Designing a nanobody against a bacterial DUF3386 family protein

Target, the DUF3386 family protein: MEHTAAIDTQTTVADDPQARALLQRAFESTARWQADFRGFSADLTVNTNGQQVRGTVVVKGPREVTVQLPDEAIQKWAQEQIGMIAVHRAPRKFEESDGKHRLTMEAGEDHPLGRRLDIHGDGMQSFYRIKDNRITQINRKMPHVAFTINVEESSTTQDQKQLTTKYTVYYFAPQDAKLRNVESFTDTHVRVGNSDLPATRRIISYENGAVLVRTLTFTNHKLLV

Starting nanobody, numbered sequentially along its chain: EVQLLESGGGLVQPGGSLRLSCAASGFFVSLYPMSWVRQAPGKGPEWVSGILPTGNLIYYADSVKGRFTISRDNSKNTLYLQMNSLRAEDTAVYYCAKADFDLFDSEYKIYRGQGTLVTVSS

Here is the predicted structure of the unmutated complex.
Amino acid sequence: MEHTAAIDTQTTVADDPQARALLQRAFESTARWQADFRGFSADLTVNTNGQQVRGTVVVKGPREVTVQLPDEAIQKWAQEQIGMIAVHRAPRKFEESDGKHRLTMEAGEDHPLGRRLDIHGDGMQSFYRIKDNRITQINRKMPHVAFTINVEESSTTQDQKQLTTKYTVYYFAPQDAKLRNVESFTDTHVRVGNSDLPATRRIISYENGAVLVRTLTFTNHKLLV
Amino acid sequence: EVQLLESGGGLVQPGGSLRLSCAASGFFVSLYPMSWVRQAPGKGPEWVSGILPTGNLIYYADSVKGRFTISRDNSKNTLYLQMNSLRAEDTAVYYCAKADFDLFDSEYKIYRGQGTLVTVSS
Repeated sequence: MEHTAAIDTQTTVADDPQARALLQRAFESTARWQADFRGFSADLTVNTNGQQVRGTVVVKGPREVTVQLPDEAIQKWAQEQIGMIAVHRAPRKFEESDGKHRLTMEAGEDHPLGRRLDIHGDGMQSFYRIKDNRITQINRKMPHVAFTINVEESSTTQDQKQLTTKYTVYYFAPQDAKLRNVESFTDTHVRVGNSDLPATRRIISYENGAVLVRTLTFTNHKLLV
Repeated sequence: EVQLLESGGGLVQPGGSLRLSCAASGFFVSLYPMSWVRQAPGKGPEWVSGILPTGNLIYYADSVKGRFTISRDNSKNTLYLQMNSLRAEDTAVYYCAKADFDLFDSEYKIYRGQGTLVTVSS
């Protein structure tokens, strides 16, 4: 039996308009802060396995988060954690994010999490799964980290958008694809004016041979003007 | 601004040891996937070791497993690579790398320092 090496053609992945329409609908169905949102401040409590620290947070936008807590390591962690929330919630246009890339999808799959959609040229070998106009799964592989996100629960906002309330991240070693860590997120929100803001986040993770439970609790929200 | 400054390279005999350091600024090493990548003369880059922010999960390329140890000191914002039982094939420029990505964002950026040369020779 003769084995022929596959002929690679670097030019051949054409954008699929049906894949593009599908991902765009899911992207635009996702709840995000309004374009004129200027941020919020809140009181912040971080609880790590029963040990609490209290302080404040100001969120002005993606990666524009200032946390004041009496423990420097927890302050740094909380600032990055809340920054991730802000990135996910910040107003964004499809054509400036996922829509920048060529998109394809697999035909007629019967996968429980919906159809596979591949994103080409993003440097992360990404593919998503989409069911019922919602992104249900995100897969990325980079030289330094690989992960799968399963979206488990969402709620519908007053604006008729989908706001993820529960998801789990599975981290894999990129070299051997072995599972290294799992993080489980459970979020609640509170509506302040026309914005759904974080109220609580519970993170359950496996760290240093032990299960770690952390919560962030936001109270006394004030919109910034 | 993200900056990564590698140091600790040099000439060492086979079987010897070196410790590489990577001083970081503009971000906290504890909060991002960090790694060491090496590039031998005339070859492409090779991933050596990585450390994840959650749980301090660590992994190594098969070629260095058991000989190299990645670690970090969060109070000094510094990543380390302890290299023991060095071999001629470990000769390379070693780079510290930070990956900047978000779970739900399809944007990906990688930062590397200037590198530090390790030469393993008799």

All structures and binding effects described here are computed predictions rather than measurements.

1. Problem: The binder's Leu57 rests on target Arg180 and Asn181, while its Phe104 sits among target His88, Ile138, Ile149 and Tyr167. What does Leu57→Trp + Phe104→Tyr do? Solution: Against the starting design, our first reference, it is predicted to be very harmful. No reliable pose emerges. Both side chains grow, so crowding at either site is plausible.

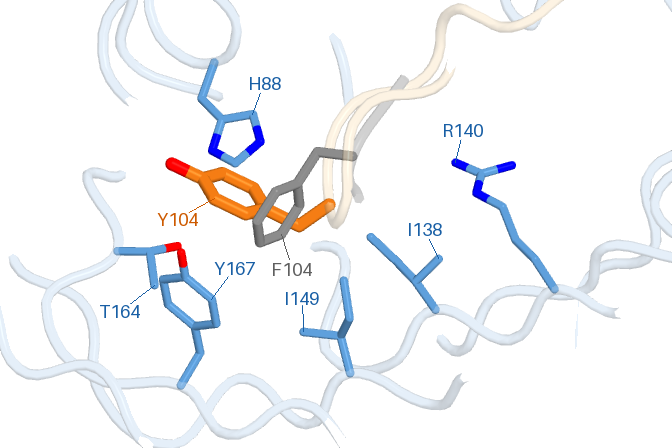
Phe104→Tyr (old side chain gray, new orange) near target His88, Ile138 and Tyr167 (blue). These views use one predicted model apiece and draw its polar contacts as dashes; a bond that most other predictions lack is treated as absent in the text.

2. Problem: In CDR3, Asp102 touches target Val87, and Leu103 meets target Met84, Phe147 and Ile149. Phe28 in CDR1 has no steady partner. How does Phe28→Thr + Asp102→Ser + Leu103→Tyr fare? Solution: Predicted to be helpful, this mutant becomes the reference. Tyr103 keeps leucine's contacts, adds target His88 and Val169, and hydrogen-bonds to target Tyr171. Ser102's backbone bonds to target Arg140, and Thr28 grazes target Lys76. Tyrosine may fill the hydrophobic site better, though no edit is isolated.

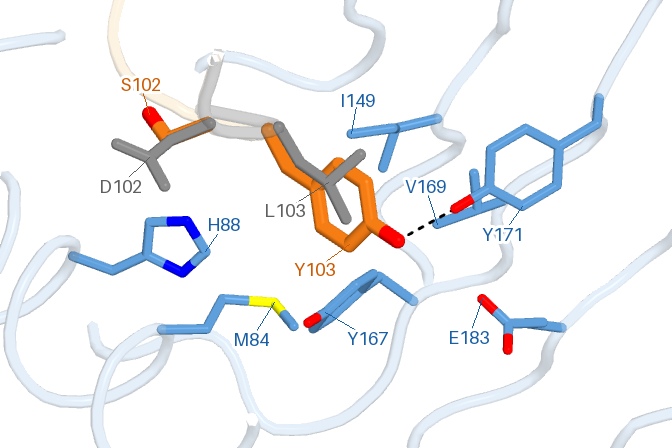
Leu103→Tyr + Asp102→Ser, with target Met84, His88 and Tyr171.

3. Problem: Binder Ser35 grazes target His144, Ser106 hydrogen-bonds to target Asp98, and Tyr108 covers target Gly123, Met124, Met142 and His144. What follows from Ser35→Thr + Ser106→Gly + Tyr108→Phe? Solution: The combination is predicted to be very harmful. Without a dependable pose, contacts cannot explain why, though glycine might loosen the loop.

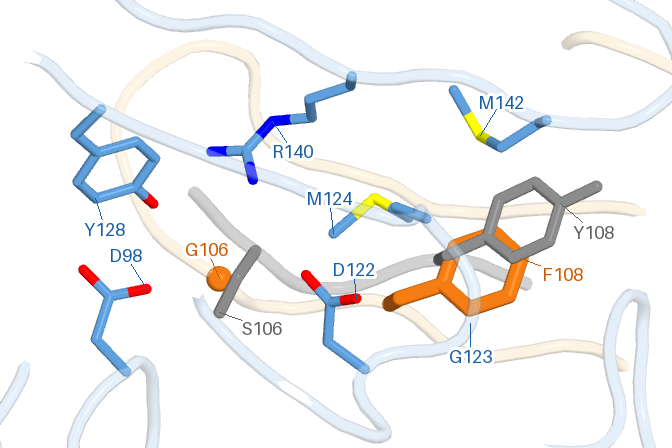
Tyr108→Phe + Ser106→Gly, with target Asp98, Met124 and Met142.

4. Problem: In CDR3, Ala99 touches target His144, and Phe104 occupies the pocket around target Ile138 and Ile149. What about Ala99→Leu + Phe104→Asp? Solution: A very harmful effect is predicted. The binder cannot be placed confidently; burying a charge in a largely hydrophobic pocket is a likely cost.

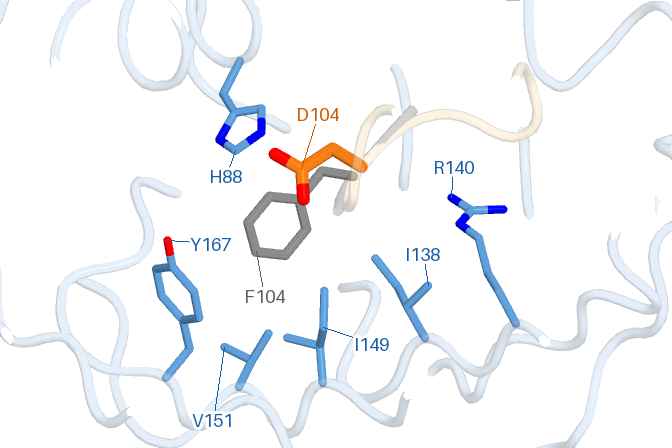
Phe104→Asp, with target Ile138, Ile149 and Tyr167.

5. Problem: Thr54 in CDR2 touches target Glu207, Tyr103 lies against target Met84, Phe147 and Ile149, and Glu107 pairs with target Arg92. How does Thr54→Trp + Tyr103→Asp + Glu107→Gln compare? Solution: It is predicted to be very harmful. No trustworthy pose remains. Trading a packed ring for a carboxylate is one suspect.

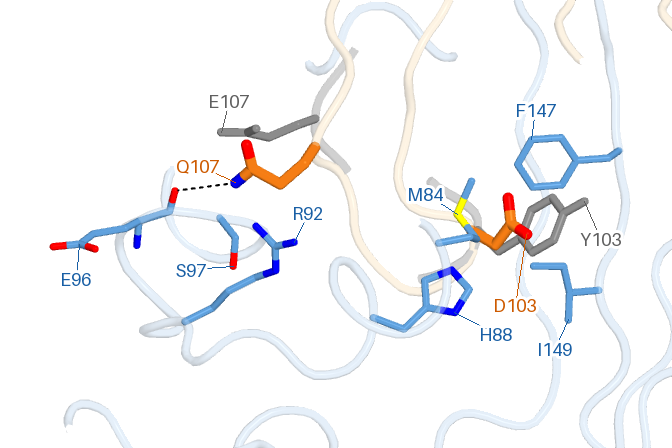
Tyr103→Asp + Glu107→Gln, with target Met84, Arg92 and Phe147.

6. Problem: Binder Thr28 brushes target Lys76, while Asp105 and Glu107 both form salt bridges with target Arg92. What does Thr28→Lys + Asp105→Asn + Glu107→Asp bring? Solution: These edits are predicted to be harmful. Lys28 has no steady contact, perhaps repelled by target Lys76. Asn105 touches target Arg92 without a salt bridge, while Asp107 keeps its own and bonds to target Ser97. The responsible edit is unclear.

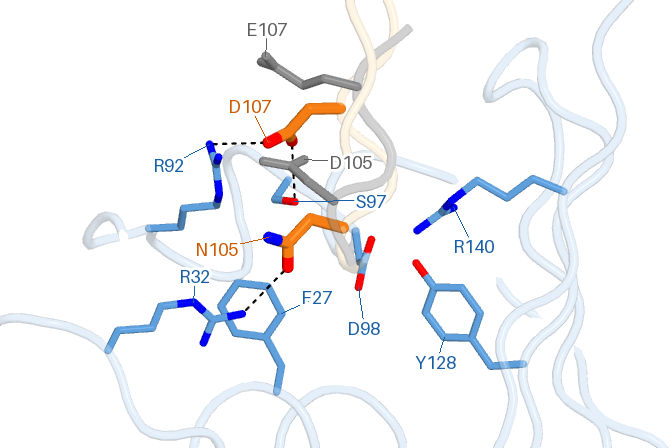
Asp105→Asn + Glu107→Asp, with target Arg92 and Ser97.

7. Problem: Pro33 in CDR1 just reaches target His144, and Asp105 pairs with target Arg92. What happens with Pro33→Asp + Asp105→Ile? Solution: The pair is predicted to be helpful and joins the reference. Asp33 hydrogen-bonds to target His144, Ile105 leans on target Arg92, and binder Ser106 gains a backbone bond to target His101. The new bonds may contribute, and the salt bridge at 105 appears dispensable.

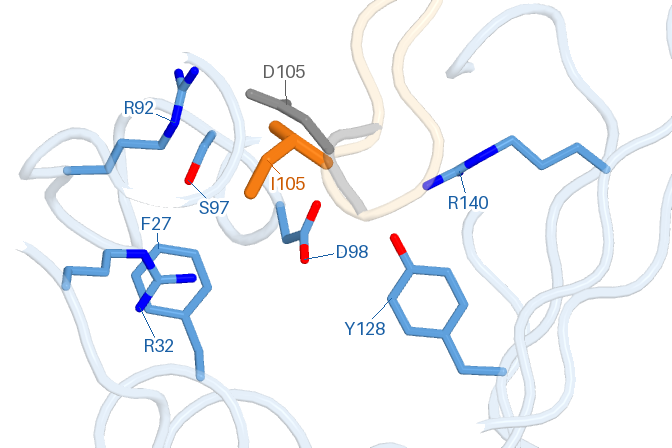
Asp105→Ile, with target Arg92, Asp98 and Arg140.

8. Problem: Gly55 in CDR2 skims target Tyr206 and Glu207, and Ile105 leans on target Arg92. How does Gly55→Arg + Ile105→Glu fare? Solution: This mutant is predicted to be very harmful. Glu105 forms a salt bridge with target Arg92 and Arg55 meets target Tyr171, but binder Leu31 leaves target Glu80. Replacing glycine may strain CDR2; the contacts alone hardly explain so large a drop.

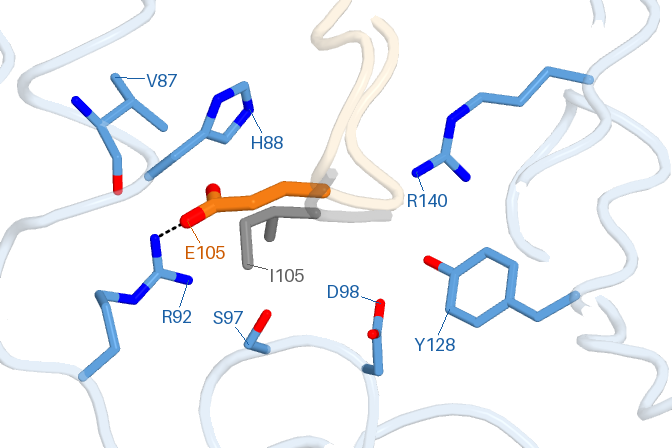
Ile105→Glu, with target Val87, Arg92 and Arg140.

9. Problem: Binder Ser35 grazes target His144, Phe101 rests on target Met142 and Phe147, and Tyr103 fills the neighboring hydrophobic site. What does Ser35→Met + Phe101→Met + Tyr103→Asp do? Solution: The predicted effect is very harmful. The pose shifts, taking Met101 to target Met124 and Asp103 to target Arg63, and Ser102 loses its bond to target Arg140. The two rings probably help seat CDR3.

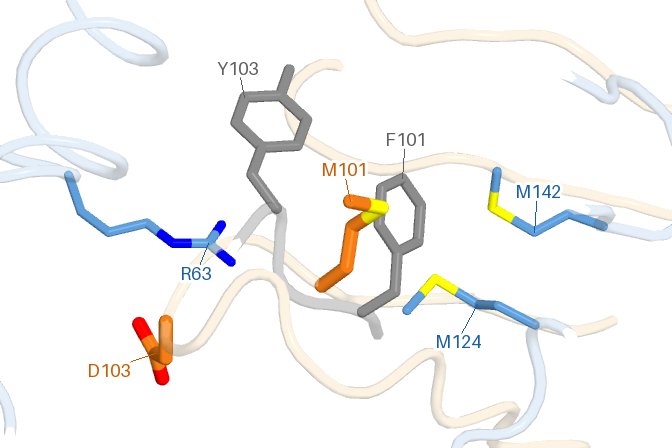
Tyr103→Asp + Phe101→Met, with the old binder laid onto the new pose, and target Arg63, Met124 and Met142.

10. Problem: Binder Ala99 brushes target His144, and Phe104 contacts target His88, Ile138, Ile149 and Tyr167. What about Ala99→Met + Phe104→Val? Solution: It is predicted to be harmful. Met99 presses on target His144, but Val104 reaches only target His88 and Ile138, and binder Glu107 loses its salt bridge. Valine seems too short for this pocket.

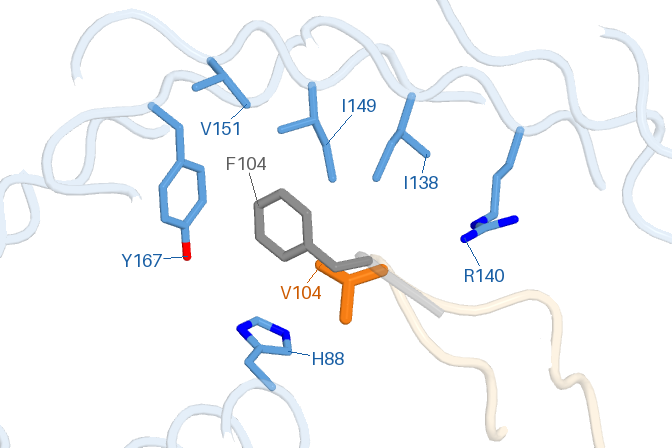
Phe104→Val, with target His88, Ile138, Ile149 and Tyr167.

11. Problem: Leu57 in CDR2 touches target Arg180 and Asn181, and Tyr103 bonds to target Tyr171 from its hydrophobic site. How does Leu57→Val + Tyr103→Arg compare? Solution: A harmful result is predicted. Arg103 keeps that bond and adds a salt bridge to target Glu183, but Val57 loses steady contact and binder Leu52 leaves target Val145. Lost CDR2 packing or partial burial of a charge may outweigh the bridge.

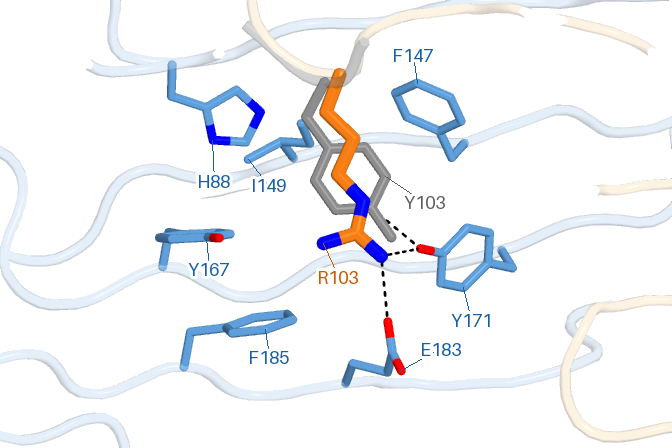
Tyr103→Arg, with target Phe147, Tyr171 and Glu183.

12. Problem: Binder Ile105 lies against target Arg92, its backbone bonded to target Arg140. What does Ile105→Gln change? Solution: The edit is predicted to be harmless, about level with the reference, which stays. Gln105 keeps both interactions and adds a hydrogen bond to target Arg92, suggesting that this position need not be hydrophobic.

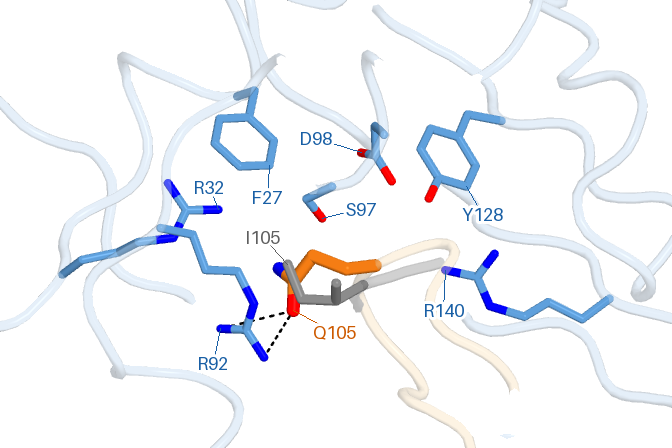
Ile105→Gln, with target Arg92, Ser97 and Arg140.

13. Problem: Binder Tyr103 touches target Met84, His88, Phe147, Ile149 and Val169 and bonds to target Tyr171. What follows from Tyr103→His? Solution: Predicted to be harmless but no real gain, it is not kept. His103 loses target Met84 and His88 yet retains the rest, so a smaller polar ring apparently suffices.

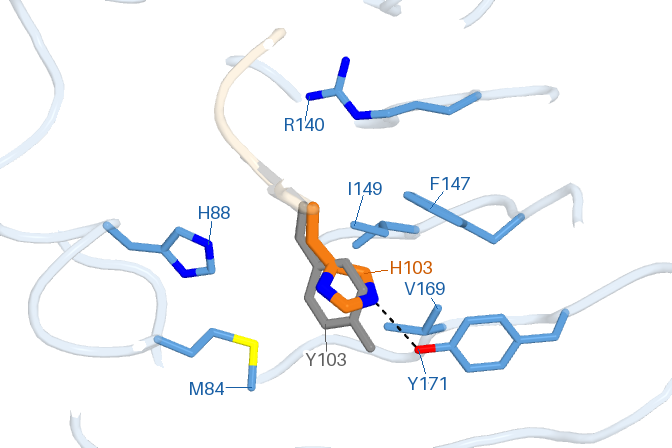
Tyr103→His, with target Met84, Phe147 and Tyr171.

14. Problem: The backbone of binder Ser106 bonds to target Asp98 and His101, and Glu107 pairs with target Arg92. How does Ser106→His + Glu107→Ser fare? Solution: The pair is predicted to be harmful. His106 contacts target His101, Ile119, Asp122 and Met124, but the salt bridge disappears, as do backbone bonds from Ser102 and Ile105 to target Arg140. Accommodating histidine may displace the loop.

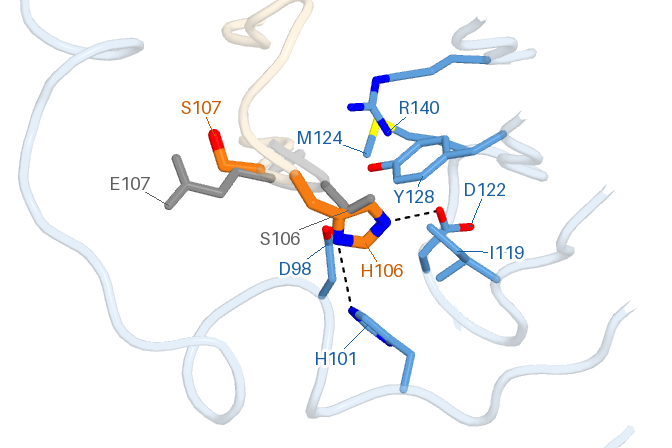
Ser106→His + Glu107→Ser, with target His101, Asp122 and Arg140.

15. Problem: Leu31 in CDR1 nestles against target Lys76, Trp77 and Glu80. What does Leu31→His do? Solution: This edit is predicted to be harmful. His31 gains a hydrogen bond to target Glu80 but loses target Trp77, so hydrophobic packing on this helix probably matters more.

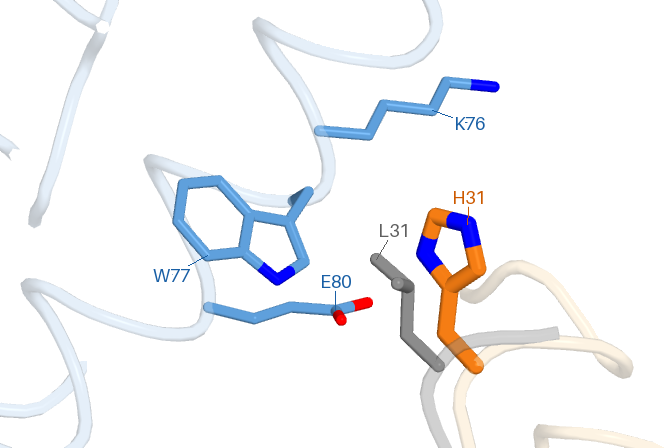
Leu31→His, with target Lys76, Trp77 and Glu80.

16. Problem: Binder Ser106 bonds to target Asp98 and His101, and Tyr108 covers target Gly123, Met124 and Met142. What about Ser106→His + Tyr108→Met? Solution: Together they are predicted to be harmful. His106 hydrogen-bonds to target His101 and Asp122, while Met108 misses target Gly123 and binder Leu31 leaves target Glu80. Either histidine's bulk or the lost tyrosine ring could be responsible.

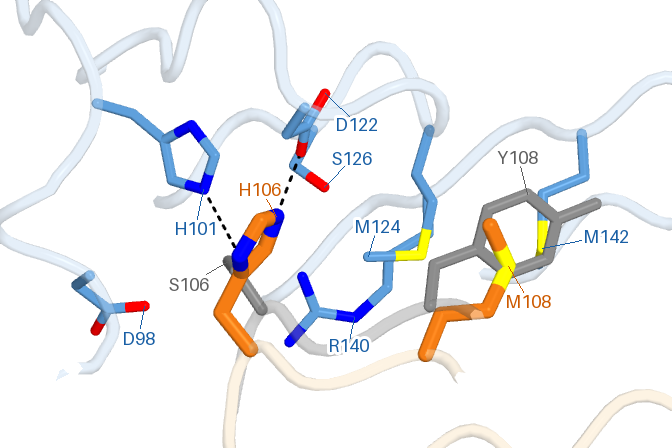
Ser106→His + Tyr108→Met, with target His101, Gly123 and Met142.

17. Problem: Binder Ser106 holds target Asp98 and His101 through backbone hydrogen bonds. What happens with Ser106→Pro? Solution: The mutant is predicted to be helpful and becomes the reference. Pro106 fits against target Asp98, His101, Ile119 and Asp122, keeping the His101 bond, while binder Tyr103 exchanges target His88 for Tyr167 and Phe185. Proline plausibly adds compact packing and stiffens the loop.

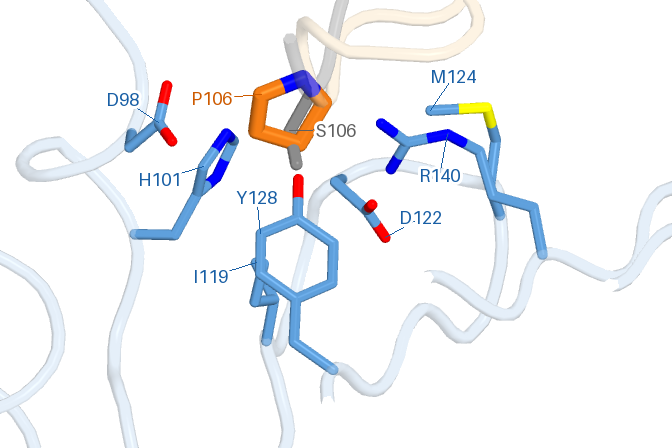
Ser106→Pro, with target Asp98, His101, Ile119 and Asp122.

The best design carries Phe28→Thr + Pro33→Asp + Asp102→Ser + Leu103→Tyr + Asp105→Ile + Ser106→Pro. It is predicted to be far better than the start, with a confidently modelled interface.

Final sequence: EVQLLESGGGLVQPGGSLRLSCAASGFTVSLYDMSWVRQAPGKGPEWVSGILPTGNLIYYADSVKGRFTISRDNSKNTLYLQMNSLRAEDTAVYYCAKADFSYFIPEYKIYRGQGTLVTVSS

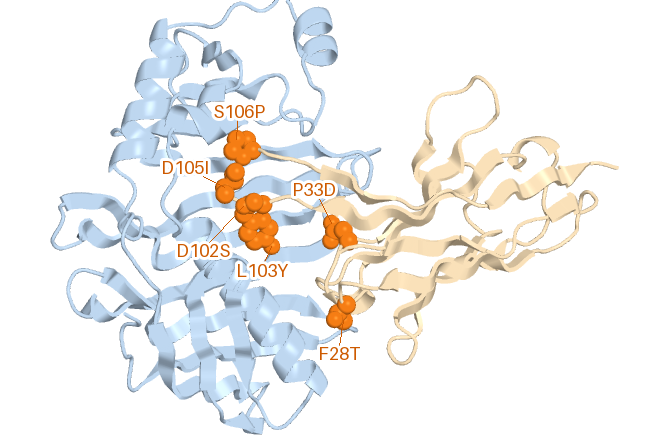
The final complex, target pale blue and binder pale orange, with side chains that differ from the start as orange spheres.

The predictions favor an interface carried by CDR3 rings: Phe101 on target Met142 and Phe147, tyrosine or histidine at 103 bonded to target Tyr171, Phe104 reaching target Ile149 and Tyr167, and Tyr108 over target Met124. They also favor proline at binder position 106 and backbone bonding to target Arg140, while position 105 accepts isoleucine or glutamine. Around this core, the favored binder keeps hydrophobic leucines at 31, 52 and 57 and offers Asp33 to target His144.

The predictions argue against histidine at binder position 31. Less certainly, because these edits come with others, they disfavor charge at 103, replacing Phe104, histidine at 106 and bulky additions to CDR2. An extra salt bridge or hydrogen bond does not reliably repay lost packing.